The target is the uncharacterized protein AF_1548 from Archaeoglobus fulgidus.

Target sequence: MARLLEEHGFETKTNVIVQGNCVEQEIDVVAERDGERYMIECKFHNIPVYTGLKEAMYTYARFLDVEKHGFTQPWIFTNTKFSEEAKKYAGCVGIKLTGWSYPEKEGIEVLLESKGLYPITILRIDKEVLDELVRAGLVFCRDVVSAGEEKLREIGLSAKKAREVIAEAKKVIG

Starting minibinder sequence: SARERIERRLARVLYASFRFPRYVRENDDDDDDDEERREAVRAIRSILVFKILLLNDELRREEQ

Computed backbone of the complex, before any changes:
Amino acid sequence: MARLLEEHGFETKTNVIVQGNCVEQEIDVVAERDGERYMIECKFHNIPVYTGLKEAMYTYARFLDVEKHGFTQPWIFTNTKFSEEAKKYAGCVGIKLTGWSYPEKEGIEVLLESKGLYPITILRIDKEVLDELVRAGLVFCRDVVSAGEEKLREIGLSAKKAREVIAEAKKVIG
Amino acid sequence: SARERIERRLARVLYASFRFPRYVRENDDDDDDDEERREAVRAIRSILVFKILLLNDELRREEQ
């Protein structure tokens, strides 16, 4: 998530531990841009369930505990959709929401496409190769192209496989 | 050490979290079955992409 935000001009830190007013809080991503400092929570679902009111209220309560430490707004990212109650509550208390396709033209899908960011999940590679690319910090097809054959061989790909993966990544990014 | 513990956790996340089907080809036909197929592809893509972005966040934790 932080890498996507950086492509959009944010300065980021991940898995930040902050001493709140009451308790210690672990923040998934801290993002800064234009004088705003966001407390970001990432809500992942491996099934198509909504991110609901409970998650929004929990996030807001955590934000209140850290607000005096310069956080200006809480922000929730999800790979799914937000419930109508979550949207209504977030609009009322000032939580920024980003889902896969929400808000319209501002979802994660659009954030990726608008910067030409193609995750390596689009490549015809098996799980073992994907895992090695991710461990090497290569998450977008442009990262694979920029790394080059030597880097891919260093992480364990054969010369033939490395050339094939790079050629595919080049076709994807155009 | 804390670094070693984090590296072991990232290795487990990589193995446990990444059951990826290969990229599902989108179909742009206009009937109701095609819309349902597009929704399913979008859901699978959202899962896979979000996992990659979160795993990258975990890797960056050590470097901060």

Nothing here is measured: every structure and every effect on binding is a computed prediction.

The first design makes the mutation Ser46Gly in the binder's second helix, where serine hydrogen-bonds to the backbone of target Asn79 and rests against both that residue and Trp100. Introduced into the binder, Ser46Gly lowers the predicted affinity. Glycine only grazes the two target residues, and losing the hydrogen bond, along with glycine's poor fit in helices, is the likely cost. The starting sequence remains the baseline, the best design so far and the one each mutation is made on.

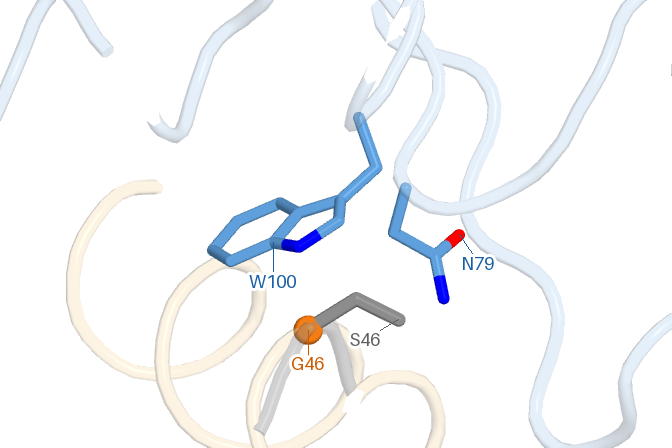
Ser46Gly beside target Asn79 and Trp100, with the old side chain in gray, the new residue in orange and the target's residues in blue. The close-ups each come from a single predicted structure, whose polar contacts are dashed; only those that persist from model to model count as bonds in the text.

Arg22Asp reverses a charge in the first helix, where the arginine lies against the target's similarly charged Arg124. With this mutation, predicted binding weakens. Aspartate finds no lasting partner, and the binder shifts, its second helix losing contacts with target Thr121 and Val134. The shift may outweigh any relief from charge repulsion.

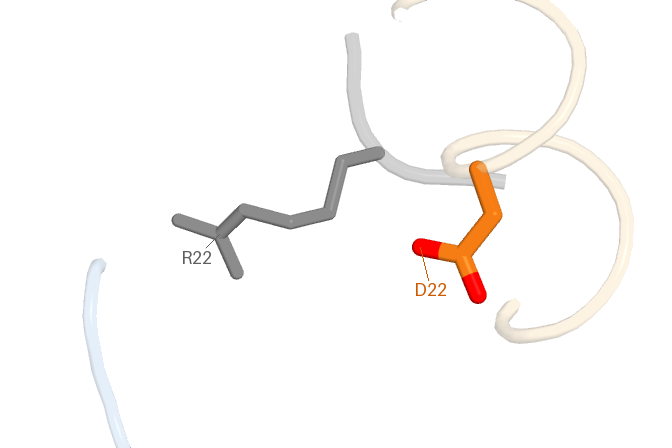
Arg22Asp, with the old binder laid onto the new pose and no target residue near enough to draw.

Gln64Tyr changes the binder's C-terminal residue, which touches target Lys13 and hydrogen-bonds to Thr14. The prediction places it below the baseline. Tyrosine keeps no stable hold on the target, probably because its ring cannot reproduce the hydrogen bonds of the flexible glutamine.

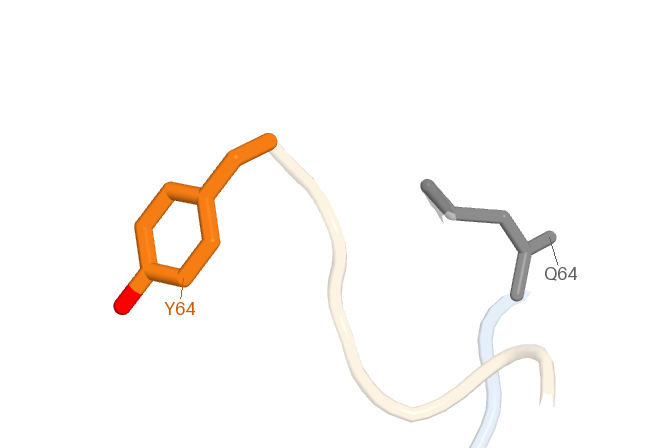
Gln64Tyr, with the old binder overlaid on the new pose and no target residue within drawing range.

Tyr15Asp replaces a first-helix ring that just brushes target Lys127. In the binder, it leaves the predicted affinity about the same. Aspartate makes no persistent contact, so the ring seems to contribute little in this pose. Ties are not carried forward, and the tyrosine stays.

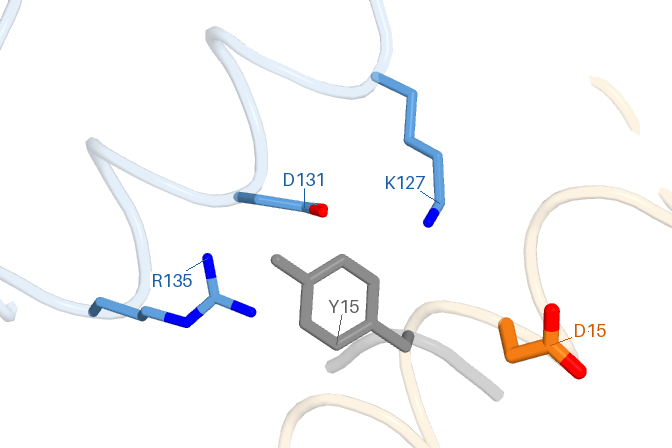
Tyr15Asp near target Lys127, Asp131 and Arg135.

Phe18Tyr adds a hydroxyl to a first-helix ring that has no regular contact with the target. With it, predicted binding improves slightly, and this design becomes the baseline. The tyrosine settles against target Thr121, while binder Leu10 reaches target Val134 and Val139 and binder Leu14 meets target Ile120. The first helix appears to engage at the expense of some second-helix contacts, which may be why the gain is small.

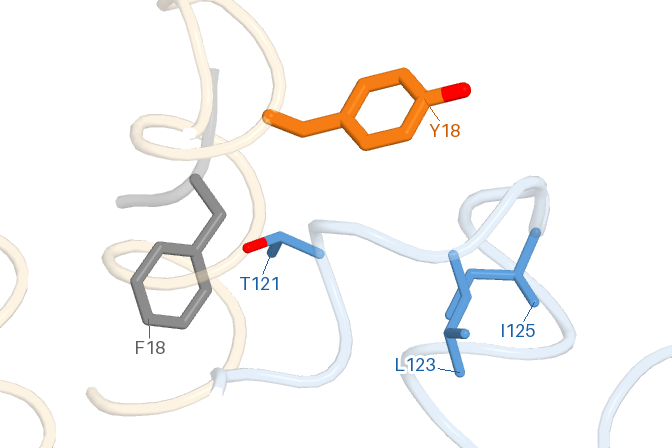
Phe18Tyr near target Thr121, Leu123 and Ile125, with the old binder laid onto the new pose.

Asn56Tyr enlarges a second-helix residue that sits against target Val139 and Phe140. Modelling puts it level with the baseline. Tyrosine keeps both contacts and adds a hydrogen bond to target Arg3, so there seems to be room for a ring but little reward for one.

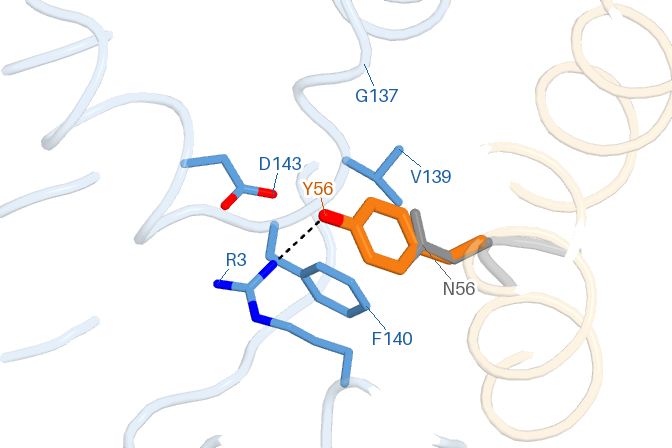
Asn56Tyr among target Arg3, Val139 and Phe140.

Ile47Gln puts a polar side chain where the second helix meets target Phe44 and Asn46. Once it is introduced, the expected affinity is essentially conserved. Glutamine touches the same pair and hydrogen-bonds to the backbone of Asn46, perhaps making up for its less hydrophobic surface.

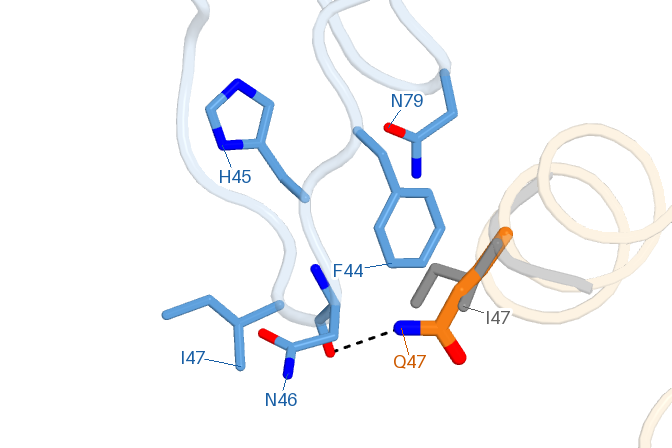
Ile47Gln beside target Phe44, His45 and Asn46.

Arg22His alters a first-helix arginine that, in the current baseline, has no consistent target partner. With histidine there, computed binding weakens. The new ring touches target Arg124, but binder Leu14 loses target Ile120 and Thr121, and binder Leu10 loses target Val139. The cost may lie in these changes farther along the helix.

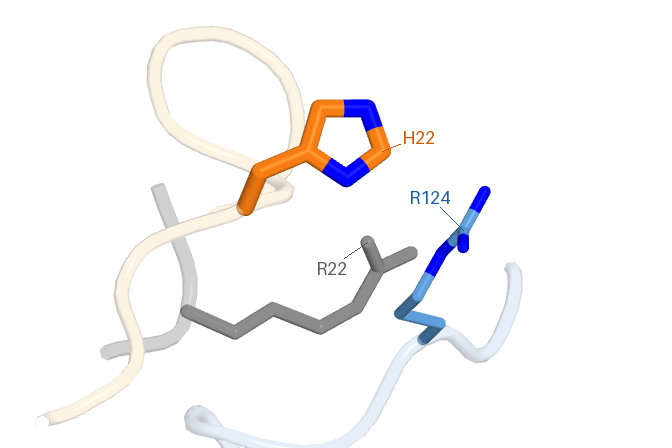
Arg22His near target Arg124, with the old binder overlaid on the new pose.

Arg22Tyr puts a larger ring in place of that same unengaged arginine. It is predicted to rank alongside the baseline. Tyrosine lies against target Tyr118 and Pro119, while binder Glu26 comes close to the target's Glu109 and Glu113. Repulsion among these acids could offset the added packing.

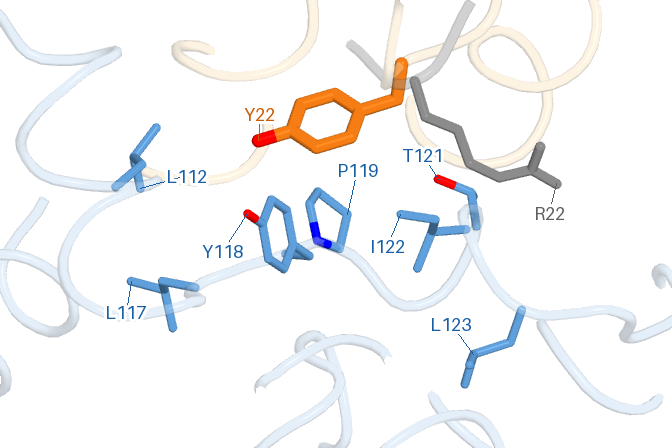
Arg22Tyr near target Tyr118, Pro119 and their neighbors.

Ser17Tyr swaps a small first-helix residue touching target Thr121 for an aromatic one. Built into the binder, it improves the predicted affinity and joins Phe18Tyr in the baseline. The ring rests on target Pro119, and binder Leu14 now reaches that proline too and forms a backbone hydrogen bond to target Thr121. Aromatic faces pair well with proline rings, a plausible source of the gain.

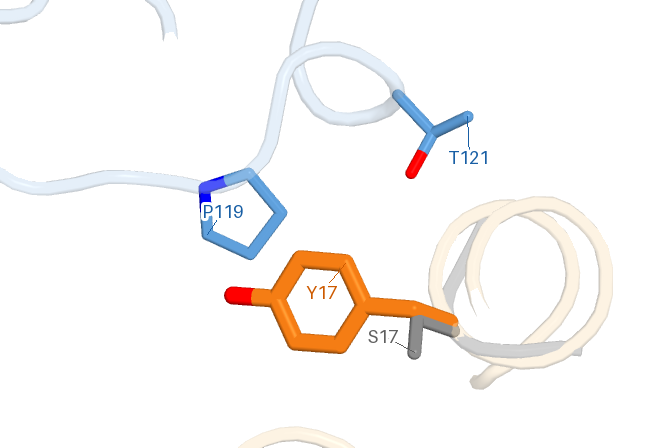
Ser17Tyr beside target Pro119 and Thr121.

Phe50Ile changes a second-helix residue surrounded by target Met1, Cys42, Phe44, Phe77, Thr78, Asn79 and Ile108. With isoleucine, predicted binding weakens sharply. The binder can no longer be placed reliably, so there are no new contacts to interpret. A shorter, branched side chain probably cannot fill this largely hydrophobic pocket as the ring does.

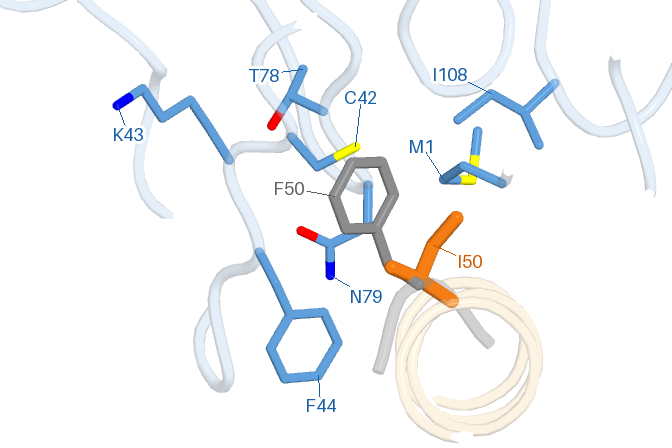
Phe50Ile with target Met1, Cys42, Phe44, Thr78, Asn79 and Ile108.

Arg42Leu removes a second-helix charge that only skims target Trp100. The calculation ranks it below the baseline. Leucine makes no lasting contact, and binder Leu14 loses its packing against target Pro119 and Ile120. So light an original contact does not explain the drop, and the effect may be indirect.

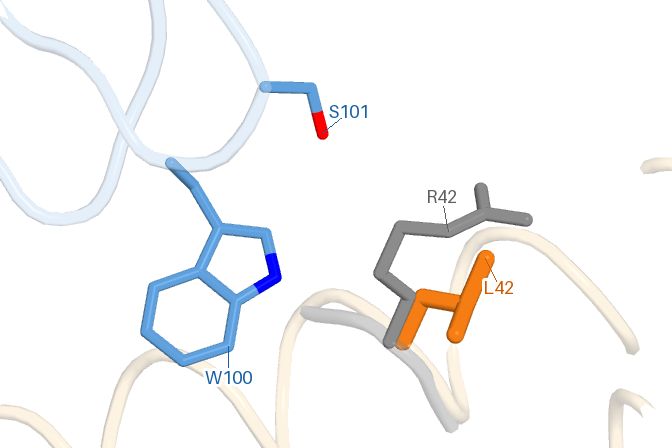
Arg42Leu near target Trp100 and Ser101.

Ser46Gly returns on the updated baseline, where the serine still hydrogen-bonds to target Asn79 and touches Trp100. Introduced here, it again compromises the predicted affinity. Glycine hardly reaches either residue, and the same result in two backgrounds suggests that this small polar contact matters.

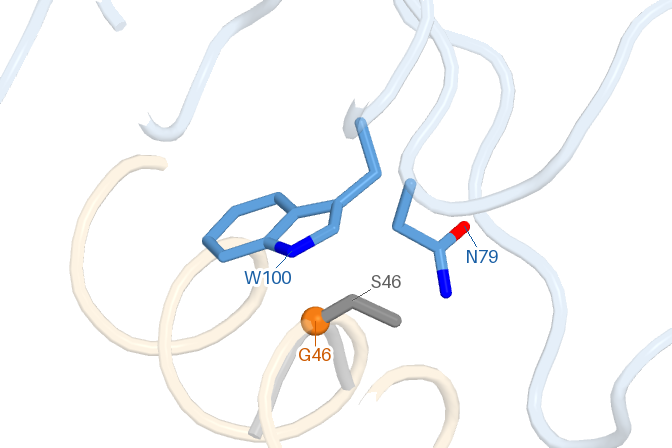
Ser46Gly next to target Asn79 and Trp100.

Pro21His replaces a first-helix proline that has no sustained contact with the target. With histidine, predicted binding improves greatly, and the mutation is added to the baseline. The new ring lies against target Ile122, and at the other end of the interface binder Asp57 and Arg60 engage target Arg3. Proline lacks the backbone hydrogen a helix needs for regular bonding, so both its removal and the new packing may help; this design cannot separate the two.

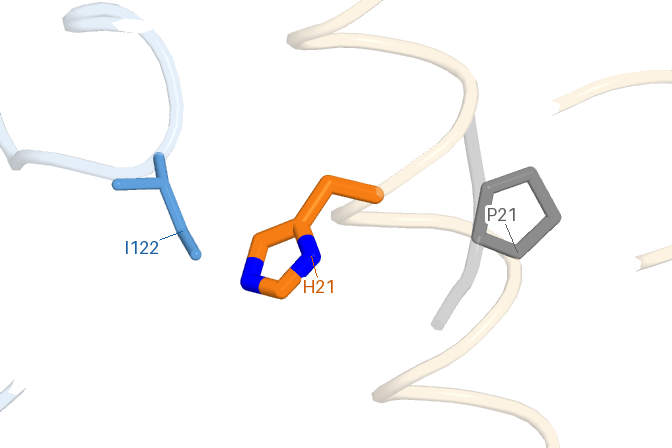
Pro21His beside target Ile122.

Arg60Lys keeps the positive charge of a second-helix residue that touches target Arg3 and forms a salt bridge with Glu6. Modelled against the target, it comes out even with the baseline. Lysine gives up those contacts for a hydrogen bond to the backbone of target Gly137, apparently a fair exchange.

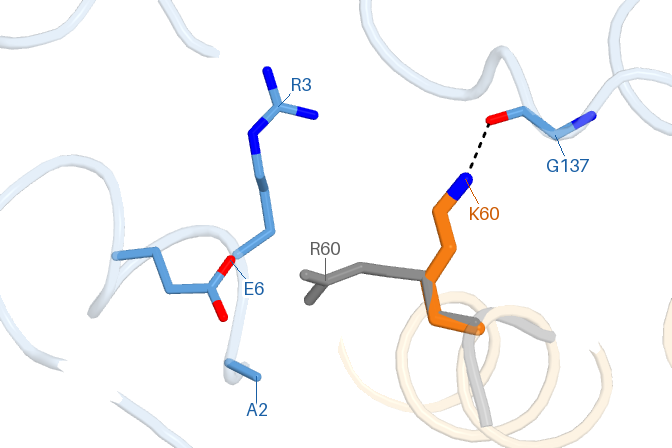
Arg60Lys among target Ala2, Arg3, Glu6 and Gly137.

Asn56Tyr now comes up on this baseline, with the asparagine still against target Val139 and Phe140. In the binder, it once more conserves the computed affinity. Tyrosine again hydrogen-bonds to target Arg3, but binder Asp57 and Arg60 lose their hold on that residue, so the changes may cancel.

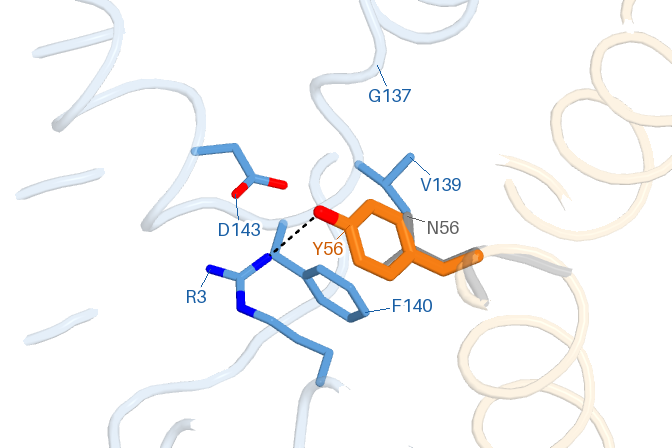
Asn56Tyr near target Arg3, Gly137, Val139 and Phe140.

Tyr17Trp enlarges the first-helix ring that rests on target Pro119. With tryptophan, binding is expected to weaken. It keeps the proline contact and reaches target Ile122, but binder Glu39 loses its salt bridge to target Lys81, and binder Arg42 leaves target Trp100. The bulkier ring may change how the second helix sits.

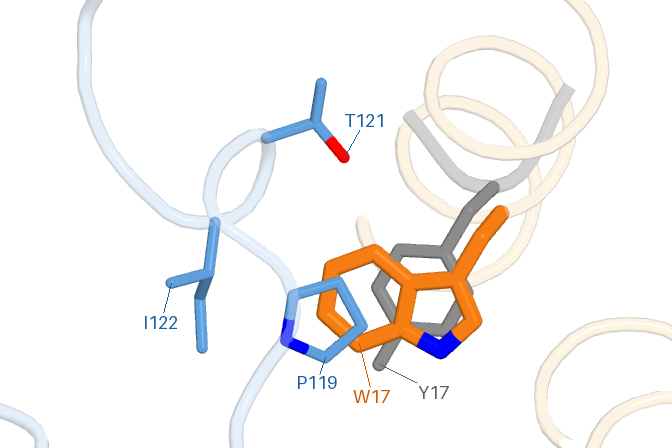
Tyr17Trp beside target Pro119, Thr121 and Ile122.

Leu14Asn changes a first-helix leucine that nestles among target Pro119, Ile120 and Leu130 and hydrogen-bonds through its backbone to Thr121. The prediction puts it far below the baseline. Asparagine touches only target Lys127, and the whole binder shifts. A polar amide is probably a poor match for this hydrophobic patch, leaving the helix without an anchor.

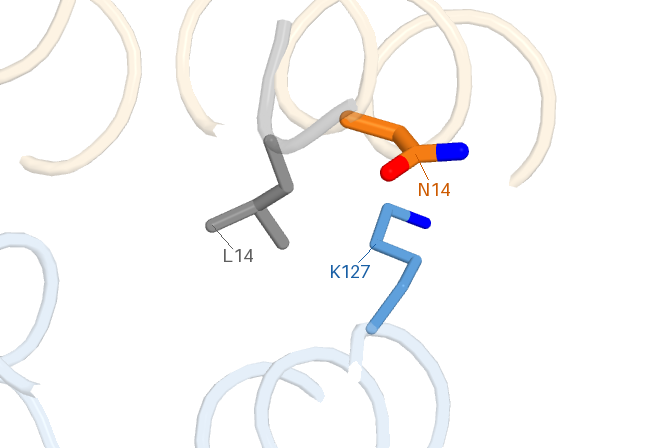
Leu14Asn near target Lys127, with the old binder laid onto the new pose.

Ala11Ile adds bulk to the first helix, where alanine only just reaches target Leu130, Asp131 and Val134. Introduced into the binder, it gives about the same predicted affinity. Isoleucine makes fuller contact with these residues, while binder Glu7 loses its packing against target Arg135. The contacts do not clearly explain why the closer fit brings no gain.

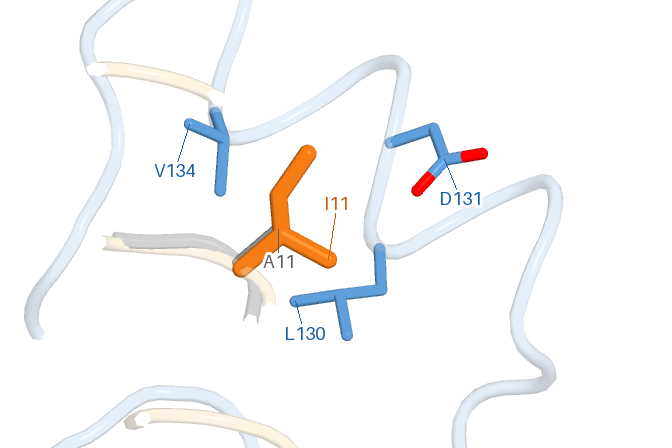
Ala11Ile beside target Leu130, Asp131 and Val134.

The best design overall carries Ser17Tyr/Phe18Tyr/Pro21His. It is predicted to bind far better than the starting sequence, with a confidently modelled interface.

Final sequence: SARERIERRLARVLYAYYRFHRYVRENDDDDDDDEERREAVRAIRSILVFKILLLNDELRREEQ

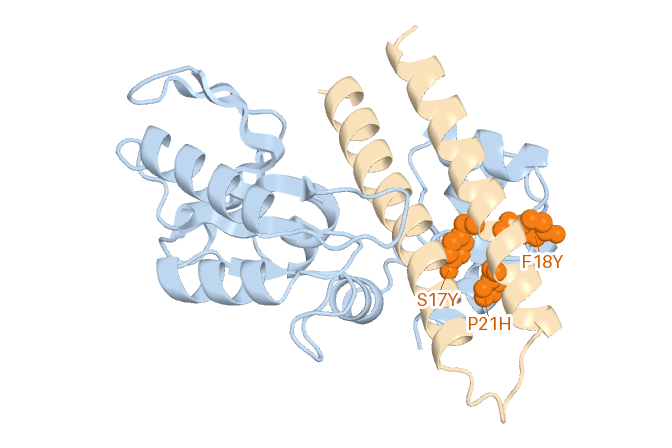
The whole final complex, with the target in pale blue, the binder in pale orange and the side chains of Ser17Tyr/Phe18Tyr/Pro21His as orange spheres.

For AF_1548, the predictions favor a binder with a hydrophobic anchor on each helix: aromatic Phe50 in the pocket around target Cys42, Phe44 and Ile108, and aliphatic Leu14 against target Pro119, Ile120 and Leu130. They also favor modestly sized rings along the first helix, with binder Tyr17, Tyr18 and His21 meeting target Pro119, Thr121 and Ile122, respectively. Binder Ser46 is worth keeping for its hydrogen bond to the backbone of target Asn79. Binder positions 11, 15, 47, 56 and 60 tolerate the replacements tried, though extra contacts there bring no predicted gain.

The changes the predictions most disfavor in the binder are trading the ring at 50 for isoleucine and making position 14 polar. They also argue against proline at 21, glycine at 46, tryptophan at 17, aspartate or histidine at 22, leucine at 42 and tyrosine at 64. Even a residue that scarcely meets the target can affect how the helices sit, so judge each mutation by the whole predicted interface.